# Fitting a nanobody to a helix and a strand edge

A surface that sets charged side chains beside greasy ones poses a chemical problem: a binder must cover the hydrocarbon without stripping water from polar groups it cannot pair. The site on this target, a Thoeris anti-defense 2-like domain-containing protein, combines a glutamate-bearing helix, a nonpolar patch and the edge of a β-strand. All structures and binding effects here are computed estimates, untested by experiment.

Target sequence: MPMAKKKQGMSFEMMMQNMEINPRQLYRRSSWKKTRTTYDYVFMMCEEELNEIIPFDKKYKMKPLLCRDQNGVITLGWLPTQEDIFANDWVEQGWDFNSKRKR

Starting nanobody: QVQLQESGGGLVQPGGSLTLSCAASGYTDGIVLNGWFRQAPGKENEGVAAINWKSGRTTYADSVKGRFTISRDNAKDTVYLRMNSLKPEDTAIYYCASYKLYEEEFVITIYWGQGTQVTVSS

In silico complex, binder last:
């Protein structure tokens, strides 16, 4: 039986699994405000990227971190709320560089 | 607060060279990465080059490798992009960016310049 083709949100768990496969993919809650000049995304920052930005003592290395970019302010190690964890409105989002430039 | 001012853009013939400058002012302690981005009309914004503040390690888009060089003068708080062998496809507004780490908040804030136009045409 063919399933109806409709883009719907995914669970937090599915988003996290997808990020391990494709860490360059950006995600957002569909309920988060979005305008022509604003953006709000989460993504996974891998160890290599972290070491280029936040070099640590050579004895210790940063593990991959869940991050959230809110209009050019990137929270490293973003902590989702319980509402975020149980949400089912997580959607994939393409990068929109134009919104970064139009503030 | 970090303010960035680009300069050095202009009109140049194919095969020519330009050097872009990005002067940073304000509270520049904590900058960990500097980069150049570009956007041509009707096209997506593209990362061009980046330089790590402490290590000096550089990265480049494939489209500019071997032609463009990013560098930084720490004494002047200025980042440069030397562009050689320019092509019409390099025509764009070029933006510099500084990534500043706020260690207590564990946050990176991206500061952008206003952009400088580079036009490559015969």

Numbering is sequential along each chain and follows no antibody scheme. Residues belong to the binder unless labelled as the target's.

At the start, the binder's CDR3 loop runs alongside the strand, with Phe106, Ile108 and Ile110 forming backbone hydrogen bonds to target Leu76, Ile74 and Gly72, respectively. At the helix, Val32 of CDR1 rests on target Ile53, and Asn52 of CDR2 hydrogen-bonds to the backbone of target Glu52. Each round alters the working design, the best one so far, and is judged against it.

## CDR3 and the nonpolar patch

Q: Does Arg57Lys + Val107His + Ile110Trp hurt predicted binding in round 1?

A: Yes, severely. Before the change, Arg57 grazes target Glu52, Val107 rests on target Thr75, and Ile110 covers target Gly72 and Ile74. The variant has no reliable modelled pose, so the loss cannot be traced to one substitution. The starting nanobody remains the working design.

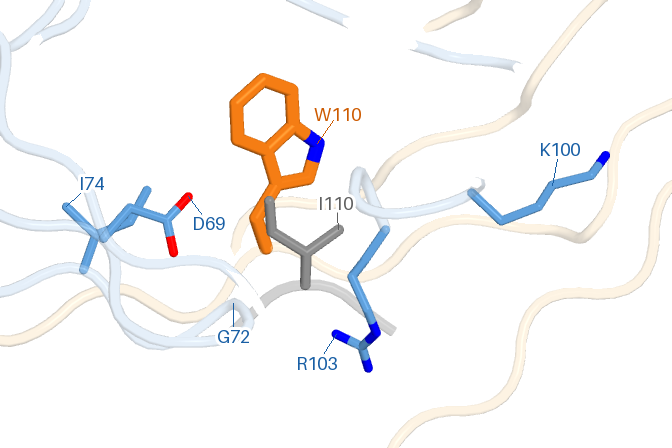
Ile110Trp near target Asp69, Gly72 and Ile74, with the old side chain gray, the new one orange and target residues blue. In every panel, a dashed line is a polar contact in that particular model; the text counts only contacts that most of the models share.

Q: What is the net effect of Leu101Phe + Val107Ile + Thr109Arg in round 2?

A: A net gain in predicted binding, and all three are carried forward. The pose shifts. Leu101 reaches only target Ile54, whereas Phe101 also covers target Pro55 and Leu76. Position 107 moves from target Thr75 to Ile74, and Arg109 lies against target Val73, which threonine only brushes. Fuller burial of nonpolar surface plausibly explains the gain, though no substitution is tested alone.

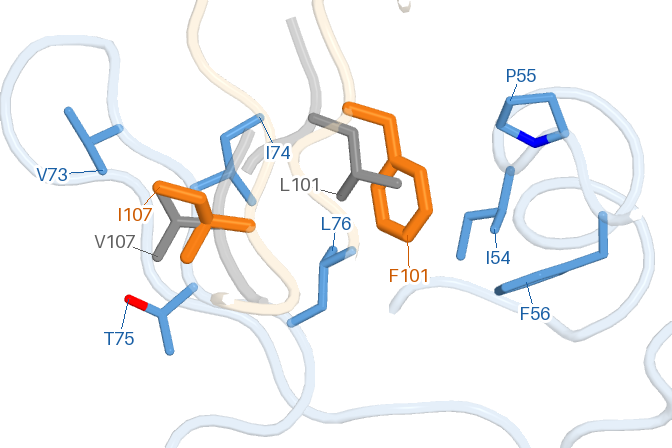
Leu101Phe and Val107Ile beside target Ile54, Pro55, Ile74, Thr75 and Leu76.

Q: In what direction, if any, does Arg57Phe + Phe101Gln + Ile108Leu move binding in round 3?

A: Sharply downward, by prediction, so it is dropped. Phenylalanine cannot keep the salt bridge that Arg57 now makes with target Glu52. Glutamine replaces the ring on the nonpolar patch, and leucine reshapes the side chain covering target Ile74 and Leu76. Any of these could matter, but no dependable pose emerges to show which.

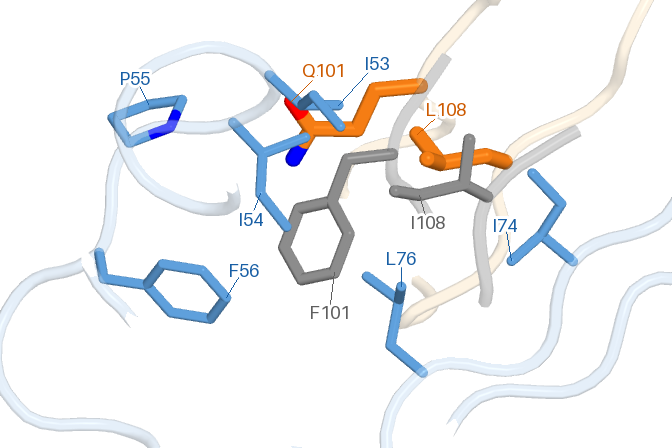
Ile108Leu and Phe101Gln with target Ile53, Ile54, Pro55, Ile74 and Leu76.

Q: Is Phe101Asn + Glu103Trp + Ile107Tyr an upgrade in round 4?

A: No, it is a large predicted downgrade and is discarded. Asn101 hydrogen-bonds to the backbone of target Ile53, while Trp103, at a previously idle position, takes over target Ile54, Pro55 and Leu76. Tyr107 moves from target Ile74 to Val73. In the shifted pose, Phe106 loses its packing on target Ile54, Leu65 and Leu76, so the new ring seems to come at an existing anchor's expense.

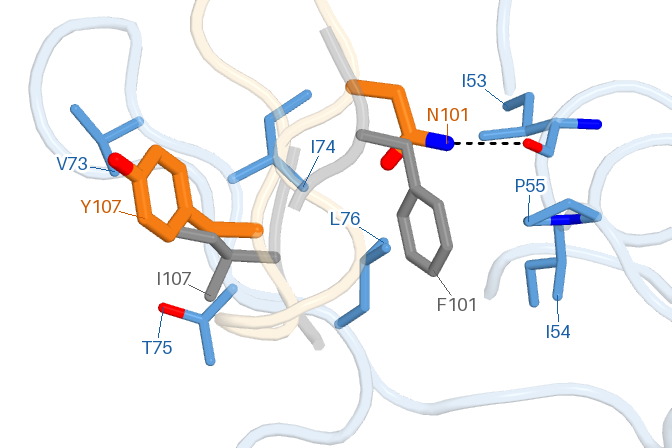
Phe101Asn and Ile107Tyr among target Ile53, Ile54, Pro55, Val73 and Ile74.

Q: What does Tyr99Asn + Phe101Leu do to target engagement in round 5?

A: It probably weakens engagement, and the working design stands. Asn99 loses tyrosine's light touch on target Ile74. Leu101 only skims target Ile53 and Leu76, leaving the patch less covered than the phenyl ring does. Glu103 settles against target Pro55, apparently without making up the difference.

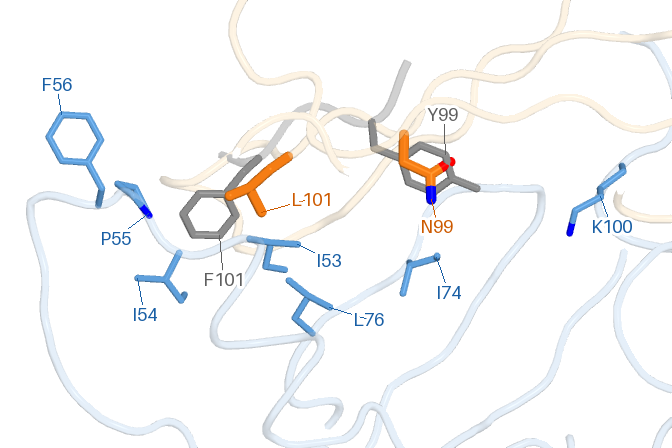
Phe101Leu and Tyr99Asn near target Ile53, Ile54, Pro55, Ile74 and Leu76.

## Along the strand edge

Q: Would Phe101Leu + Arg109Thr + Ile110Thr hurt how the binder sticks in round 6?

A: Yes, it is predicted to hurt, and none of it is kept. Leu101 holds target Ile54 but gives up target Pro55 and Leu76, and Thr109 lets go of target Val73. Thr110 keeps the backbone pairing with target Gly72 and adds another hydrogen bond there, but leaves target Ile74. One added polar bond seems poor compensation for that much lost packing.

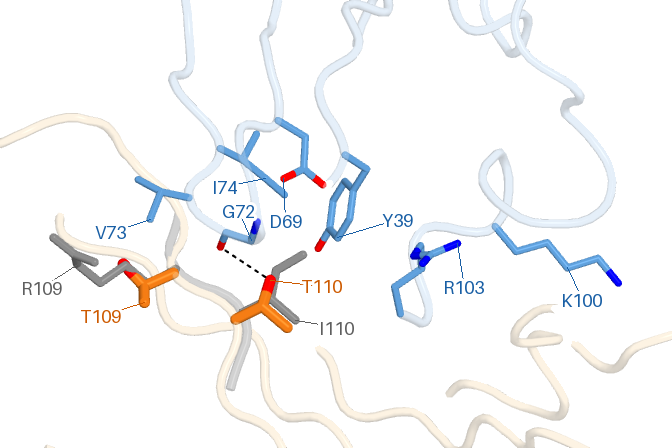
Ile110Thr and Arg109Thr beside target Gly72, Val73 and Ile74.

Q: Before ordering Tyr99Phe + Ile108Arg + Arg109Tyr in round 7, should we expect it to hurt binding?

A: Yes, predicted binding suffers badly, and the variant is set aside. Tyr99 loses its hydroxyl near target Ile74, and a ring replaces the arginine on target Val73. Arg108 brings a charge to where isoleucine covers target Ile74 and Leu76, which could be costly to bury. Without a credible pose, that remains a guess.

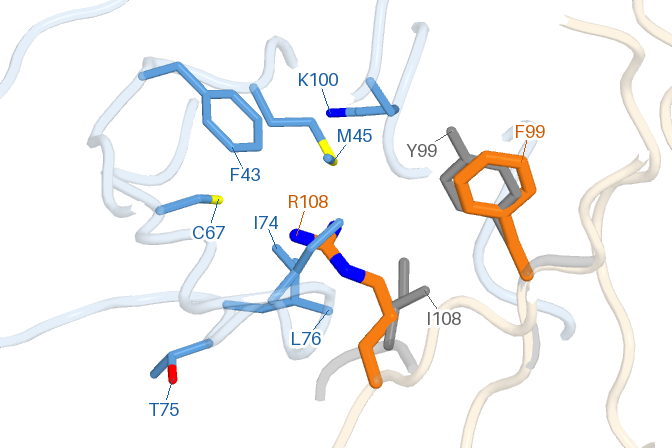
Ile108Arg and Tyr99Phe, with the variant laid onto the earlier design's pose, near target Ile74, Thr75 and Leu76.

## Between helix and strand

Q: What is the net effect of Asn52Arg + Ile107Met + Arg109Met in round 8?

A: Essentially none is predicted, so the working design stays. Arg52 trades the backbone hydrogen bond to target Glu52 for packing on that residue and a salt bridge to target Glu49. As the pose shifts, Lys54, Ser55 and Arg57 also make new helix contacts. Both methionines, however, only graze the strand, so gains at the helix may be cancelling losses there.

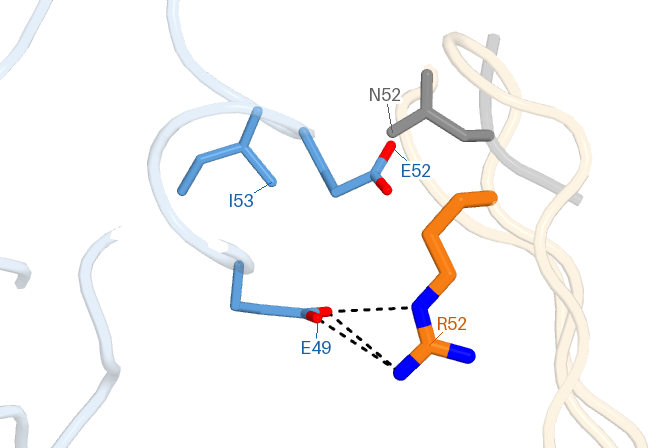
Asn52Arg facing target Glu49, Glu52 and Ile53.

Q: Which way, if at all, does Phe101Leu + Ile107Lys + Ile108Leu move binding in round 9?

A: Downward in the prediction, and it is not retained. Leu101 keeps only target Pro55, and Lys107 brushes the strand where isoleucine sits firmly on target Ile74. Leu108 preserves the backbone bond but swaps target Leu76 for Ile53. Both leucine substitutions thus give up target Leu76, a possible source of the loss.

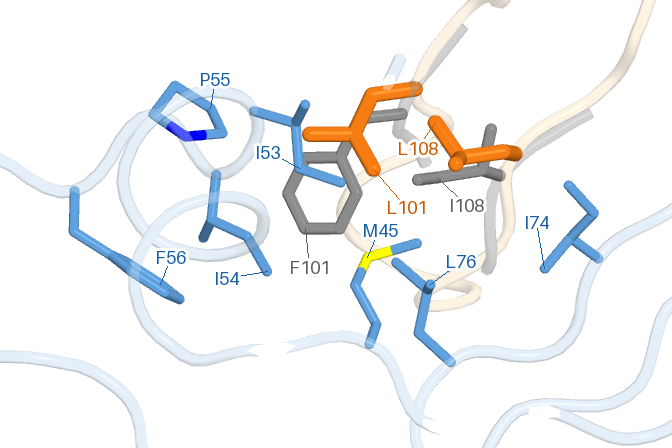
Ile108Leu and Phe101Leu around target Ile53, Ile54, Pro55, Ile74 and Leu76.

Q: Is Asn52Gln + Ile108Lys + Ile110Arg an upgrade in round 10?

A: No, it is more of a predicted sidegrade and is not adopted. Gln52 leans on target Glu52 in place of the old hydrogen bond, and the shifted pose brings Lys54 and Ser55 onto that glutamate. Lys108 packs on target Ile53 and Ile74, presumably through its hydrocarbon stem, but leaves target Leu76. Arg110 exchanges target Ile74 for a salt bridge to target Asp69, while Arg109 slips off target Val73. Both substituted strand positions keep their backbone bonds, and new polar contacts may offset the lost packing.

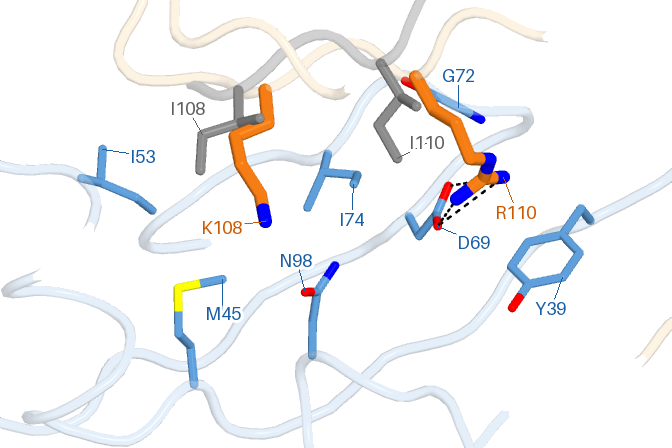
Ile108Lys and Ile110Arg with target Ile53, Asp69, Gly72 and Ile74.

## The CDR3 strand and its flanks

Q: What follows from Ile108Val + Arg109Leu for target engagement in round 11?

A: Probably weaker engagement, so the working design is unchanged. Val108 keeps the backbone bond and still meets target Ile74 and Leu76, while Leu109 covers target Val73 as arginine does. The contacts do not explain the loss, though the shorter valine may fill its space less snugly.

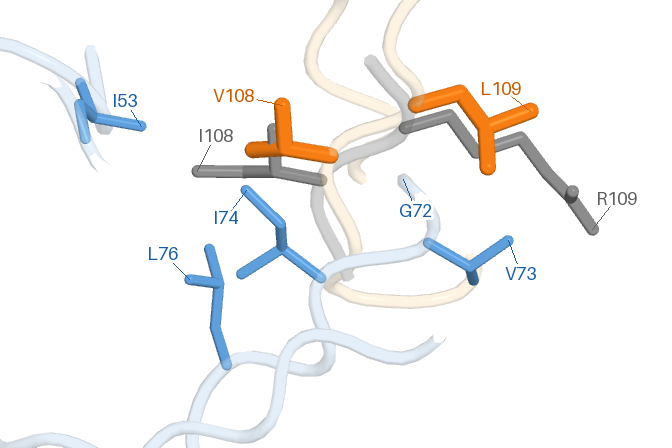
Ile108Val and Arg109Leu along target Val73, Ile74 and Leu76.

Q: Would Arg57Lys + Phe106Tyr + Arg109Thr hurt the binder's hold in round 12?

A: Yes, a weaker hold is predicted, and the variant is dropped. Lys57 preserves the salt bridge to target Glu52, but Thr109 only skims target Val73. Tyr106 stays paired with target Leu76 and hydrogen-bonds to target Tyr60, while leaving target Ile54 and Leu65. Its hydroxyl may draw the ring out of a nonpolar seat.

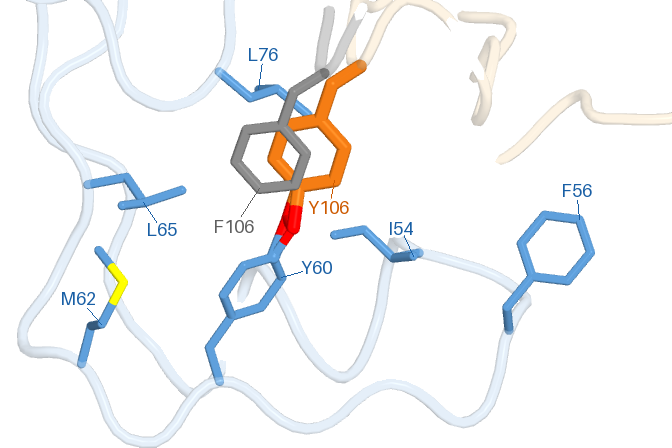
Phe106Tyr amid target Ile54, Tyr60, Leu65 and Leu76.

Q: Before ordering Phe106Ile + Ile110Trp in round 13, should we expect binding to suffer?

A: Yes, the predicted loss is large, and neither is kept. Both backbone bonds survive, but Ile106 no longer reaches target Ile54 or Leu65, and Trp110 gives up packing on target Gly72 and Ile74. The pose shifts, bringing Trp53 onto target Ile53 and Ile54 as Val32 loses its contact. Backbone pairing apparently needs well-seated side chains to support it.

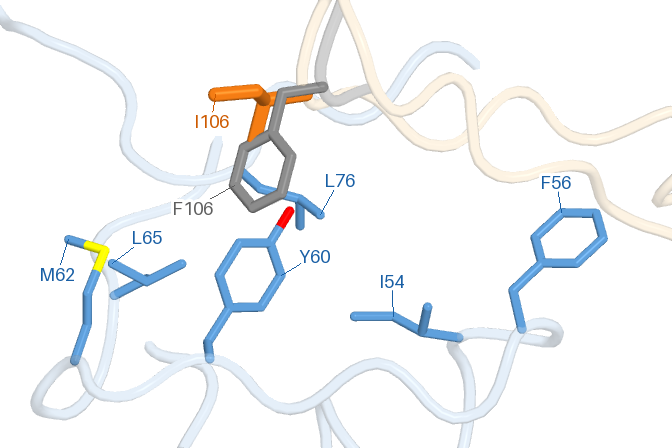
Phe106Ile beside target Ile54, Leu65 and Leu76.

## CDR1, CDR2 and the helix

Q: What is the net effect of Lys54Arg + Glu103Ser in round 14?

A: A net loss in predicted binding, so the working design stands. Lys54 only brushes target Pro55, whereas Arg54 hydrogen-bonds to the backbone of target Asn51 and lies on target Glu52. Neither residue at 103 holds a lasting contact. The pose shifts and Val32 leaves target Ile53, which may outweigh the additions, but the contacts offer no clear cause.

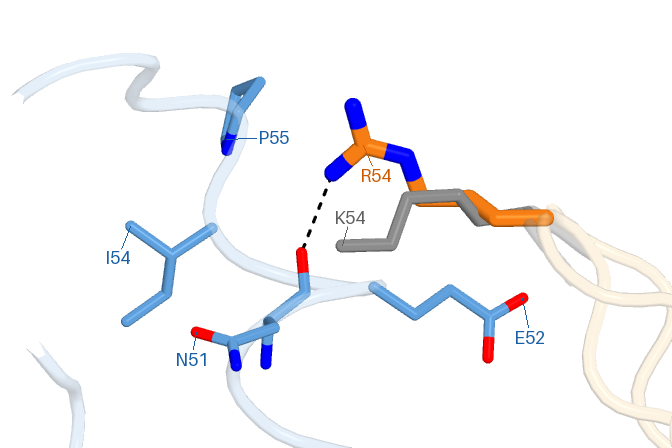
Lys54Arg near target Asn51, Glu52 and Pro55, with the old binder laid onto the new pose.

Q: In what direction, if any, does Leu33Tyr + Asn52Trp move binding in round 15?

A: Upward, by prediction, and both join the working design. Trp52 replaces asparagine's backbone hydrogen bond with broad packing across target Glu49, Glu52 and Ile53; an indole can cover glutamate stems as well as isoleucine. The pose shifts so that Lys54 rests on target Glu52 and Ser55 hydrogen-bonds to it. Position 33 has no lasting contact before or after, making tryptophan the likelier contributor, although it is not tested alone.

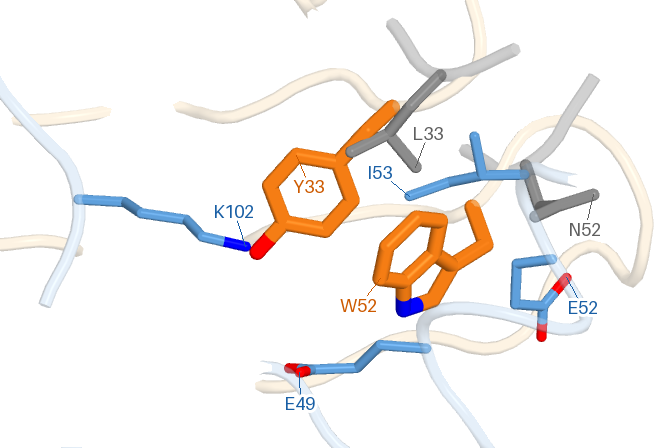
Asn52Trp and Leu33Tyr with target Glu49, Glu52 and Ile53.

Q: Is Asn34Ser + Glu105Gln an upgrade in round 16?

A: No, the prediction is a sidegrade, and neither is carried forward. Position 34 in CDR1 and position 105 in CDR3 lack stable target contacts with either side chain, which fits the flat result.

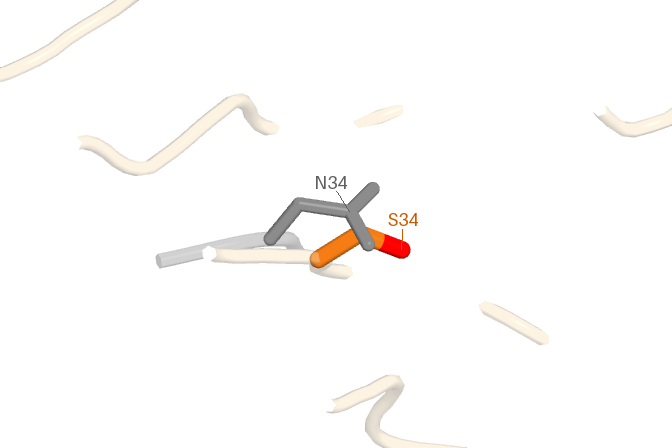
Asn34Ser, with no target residue close enough to be drawn.

## Where CDR2 and CDR3 meet the target

Q: What does Phe101Arg + Ile108Val do to target engagement in round 17?

A: It probably weakens engagement greatly, and it is discarded. In the current pose, Phe101 and Ile108 each span target Ile53 and Leu76. Arg101 lies along target Ile53, Ile54 and Pro55 but abandons Leu76, while Val108 loses target Ile53. Ile107 also slides from target Ile74 to Thr75. The nonpolar seal between helix and strand seems to loosen.

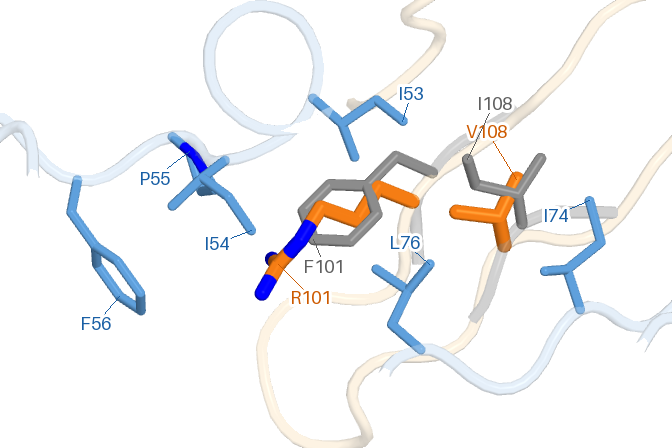
Ile108Val and Phe101Arg among target Ile53, Ile54, Pro55, Ile74 and Leu76.

Q: Would Tyr33Leu + Ile110Tyr hurt how the binder sticks in round 18?

A: No, likely no real effect is predicted, and the working design stays. Position 33 remains off the target. Tyr110 keeps isoleucine's contacts with target Gly72 and Ile74, and adds packing and hydrogen bonds with target Tyr39 and Asp69. Those additions may merely repay the cost of taking water away from polar groups.

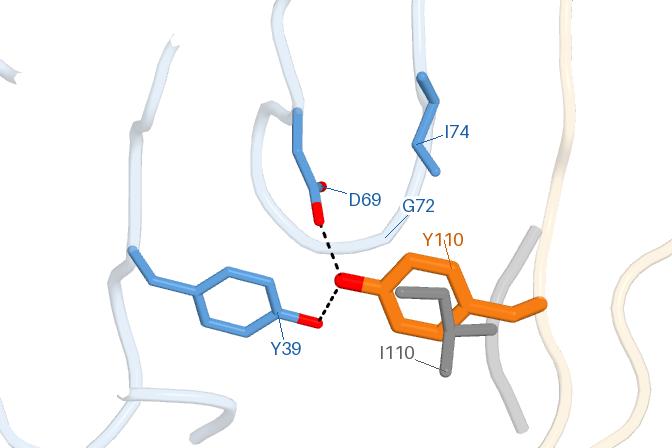
Ile110Tyr near target Tyr39, Asp69, Gly72 and Ile74.

Q: Before ordering Ser55Asp + Ile108Leu in round 19, should we expect it to hurt binding?

A: Yes, predicted binding falls steeply, and neither is kept. Ser55 hydrogen-bonds to target Glu52, whereas Asp55 loses those bonds and sets a negative charge beside that glutamate. Leu108 retains all of isoleucine's partners. Repulsion is the more evident explanation, though leucine cannot be cleared, since every variant containing it at 108 fares worse.

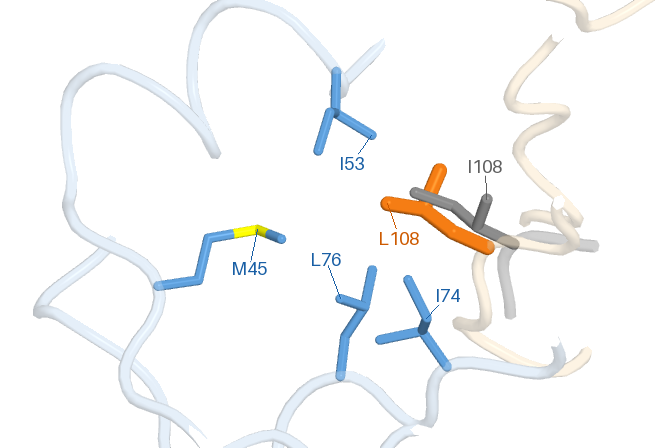
Ile108Leu beside target Ile53, Ile74 and Leu76.

## What the target wants from a binder

The best design overall is the one from round 15. It carries Leu33Tyr + Asn52Trp + Leu101Phe + Val107Ile + Thr109Arg, has a confidently modelled interface, and is predicted to bind far better than the starting nanobody.

Final nanobody: QVQLQESGGGLVQPGGSLTLSCAASGYTDGIVYNGWFRQAPGKENEGVAAIWWKSGRTTYADSVKGRFTISRDNAKDTVYLRMNSLKPEDTAIYYCASYKFYEEEFIIRIYWGQGTQVTVSS

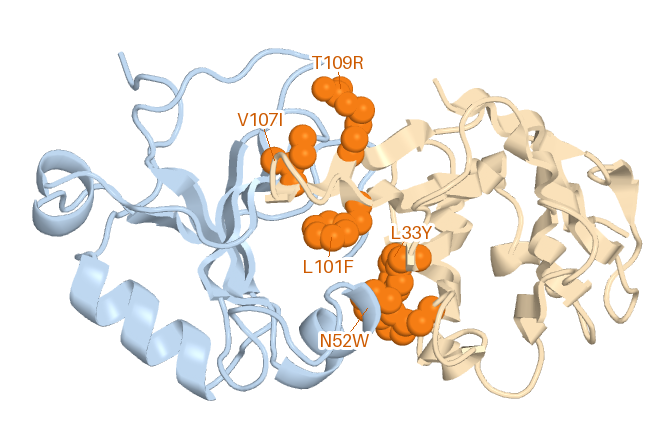
The whole final complex, with the target pale blue, the binder pale orange and side chains that differ from the start shown as orange spheres.

The predictions favor a CDR3 that pairs its backbone with the target strand at binder positions 106, 108 and 110 and covers the neighboring nonpolar surface. That means phenylalanine at 101 and 106, both reaching target Leu76, and isoleucine at 107 and 108, both on target Ile74. Arginine is the preferred residue at 109. Position 110 suits isoleucine, although tyrosine and arginine, which reach target Asp69, appear in variants that hold level.

At the helix, the models favor tryptophan at 52 across target Glu49, Glu52 and Ile53, with Val32 also on that isoleucine. Target Glu52 is best served by hydrogen-bond donors and positive charge, supplied by Lys54, Ser55 and Arg57.

Because substitutions come in groups, the cautions are inferences. The predictions argue against an acid beside target Glu52, against replacing either phenylalanine, against tryptophan at 110, and against assuming that leucine or valine can stand in for Ile108. They also give little reward for a new hydrogen bond that comes at the price of nonpolar packing.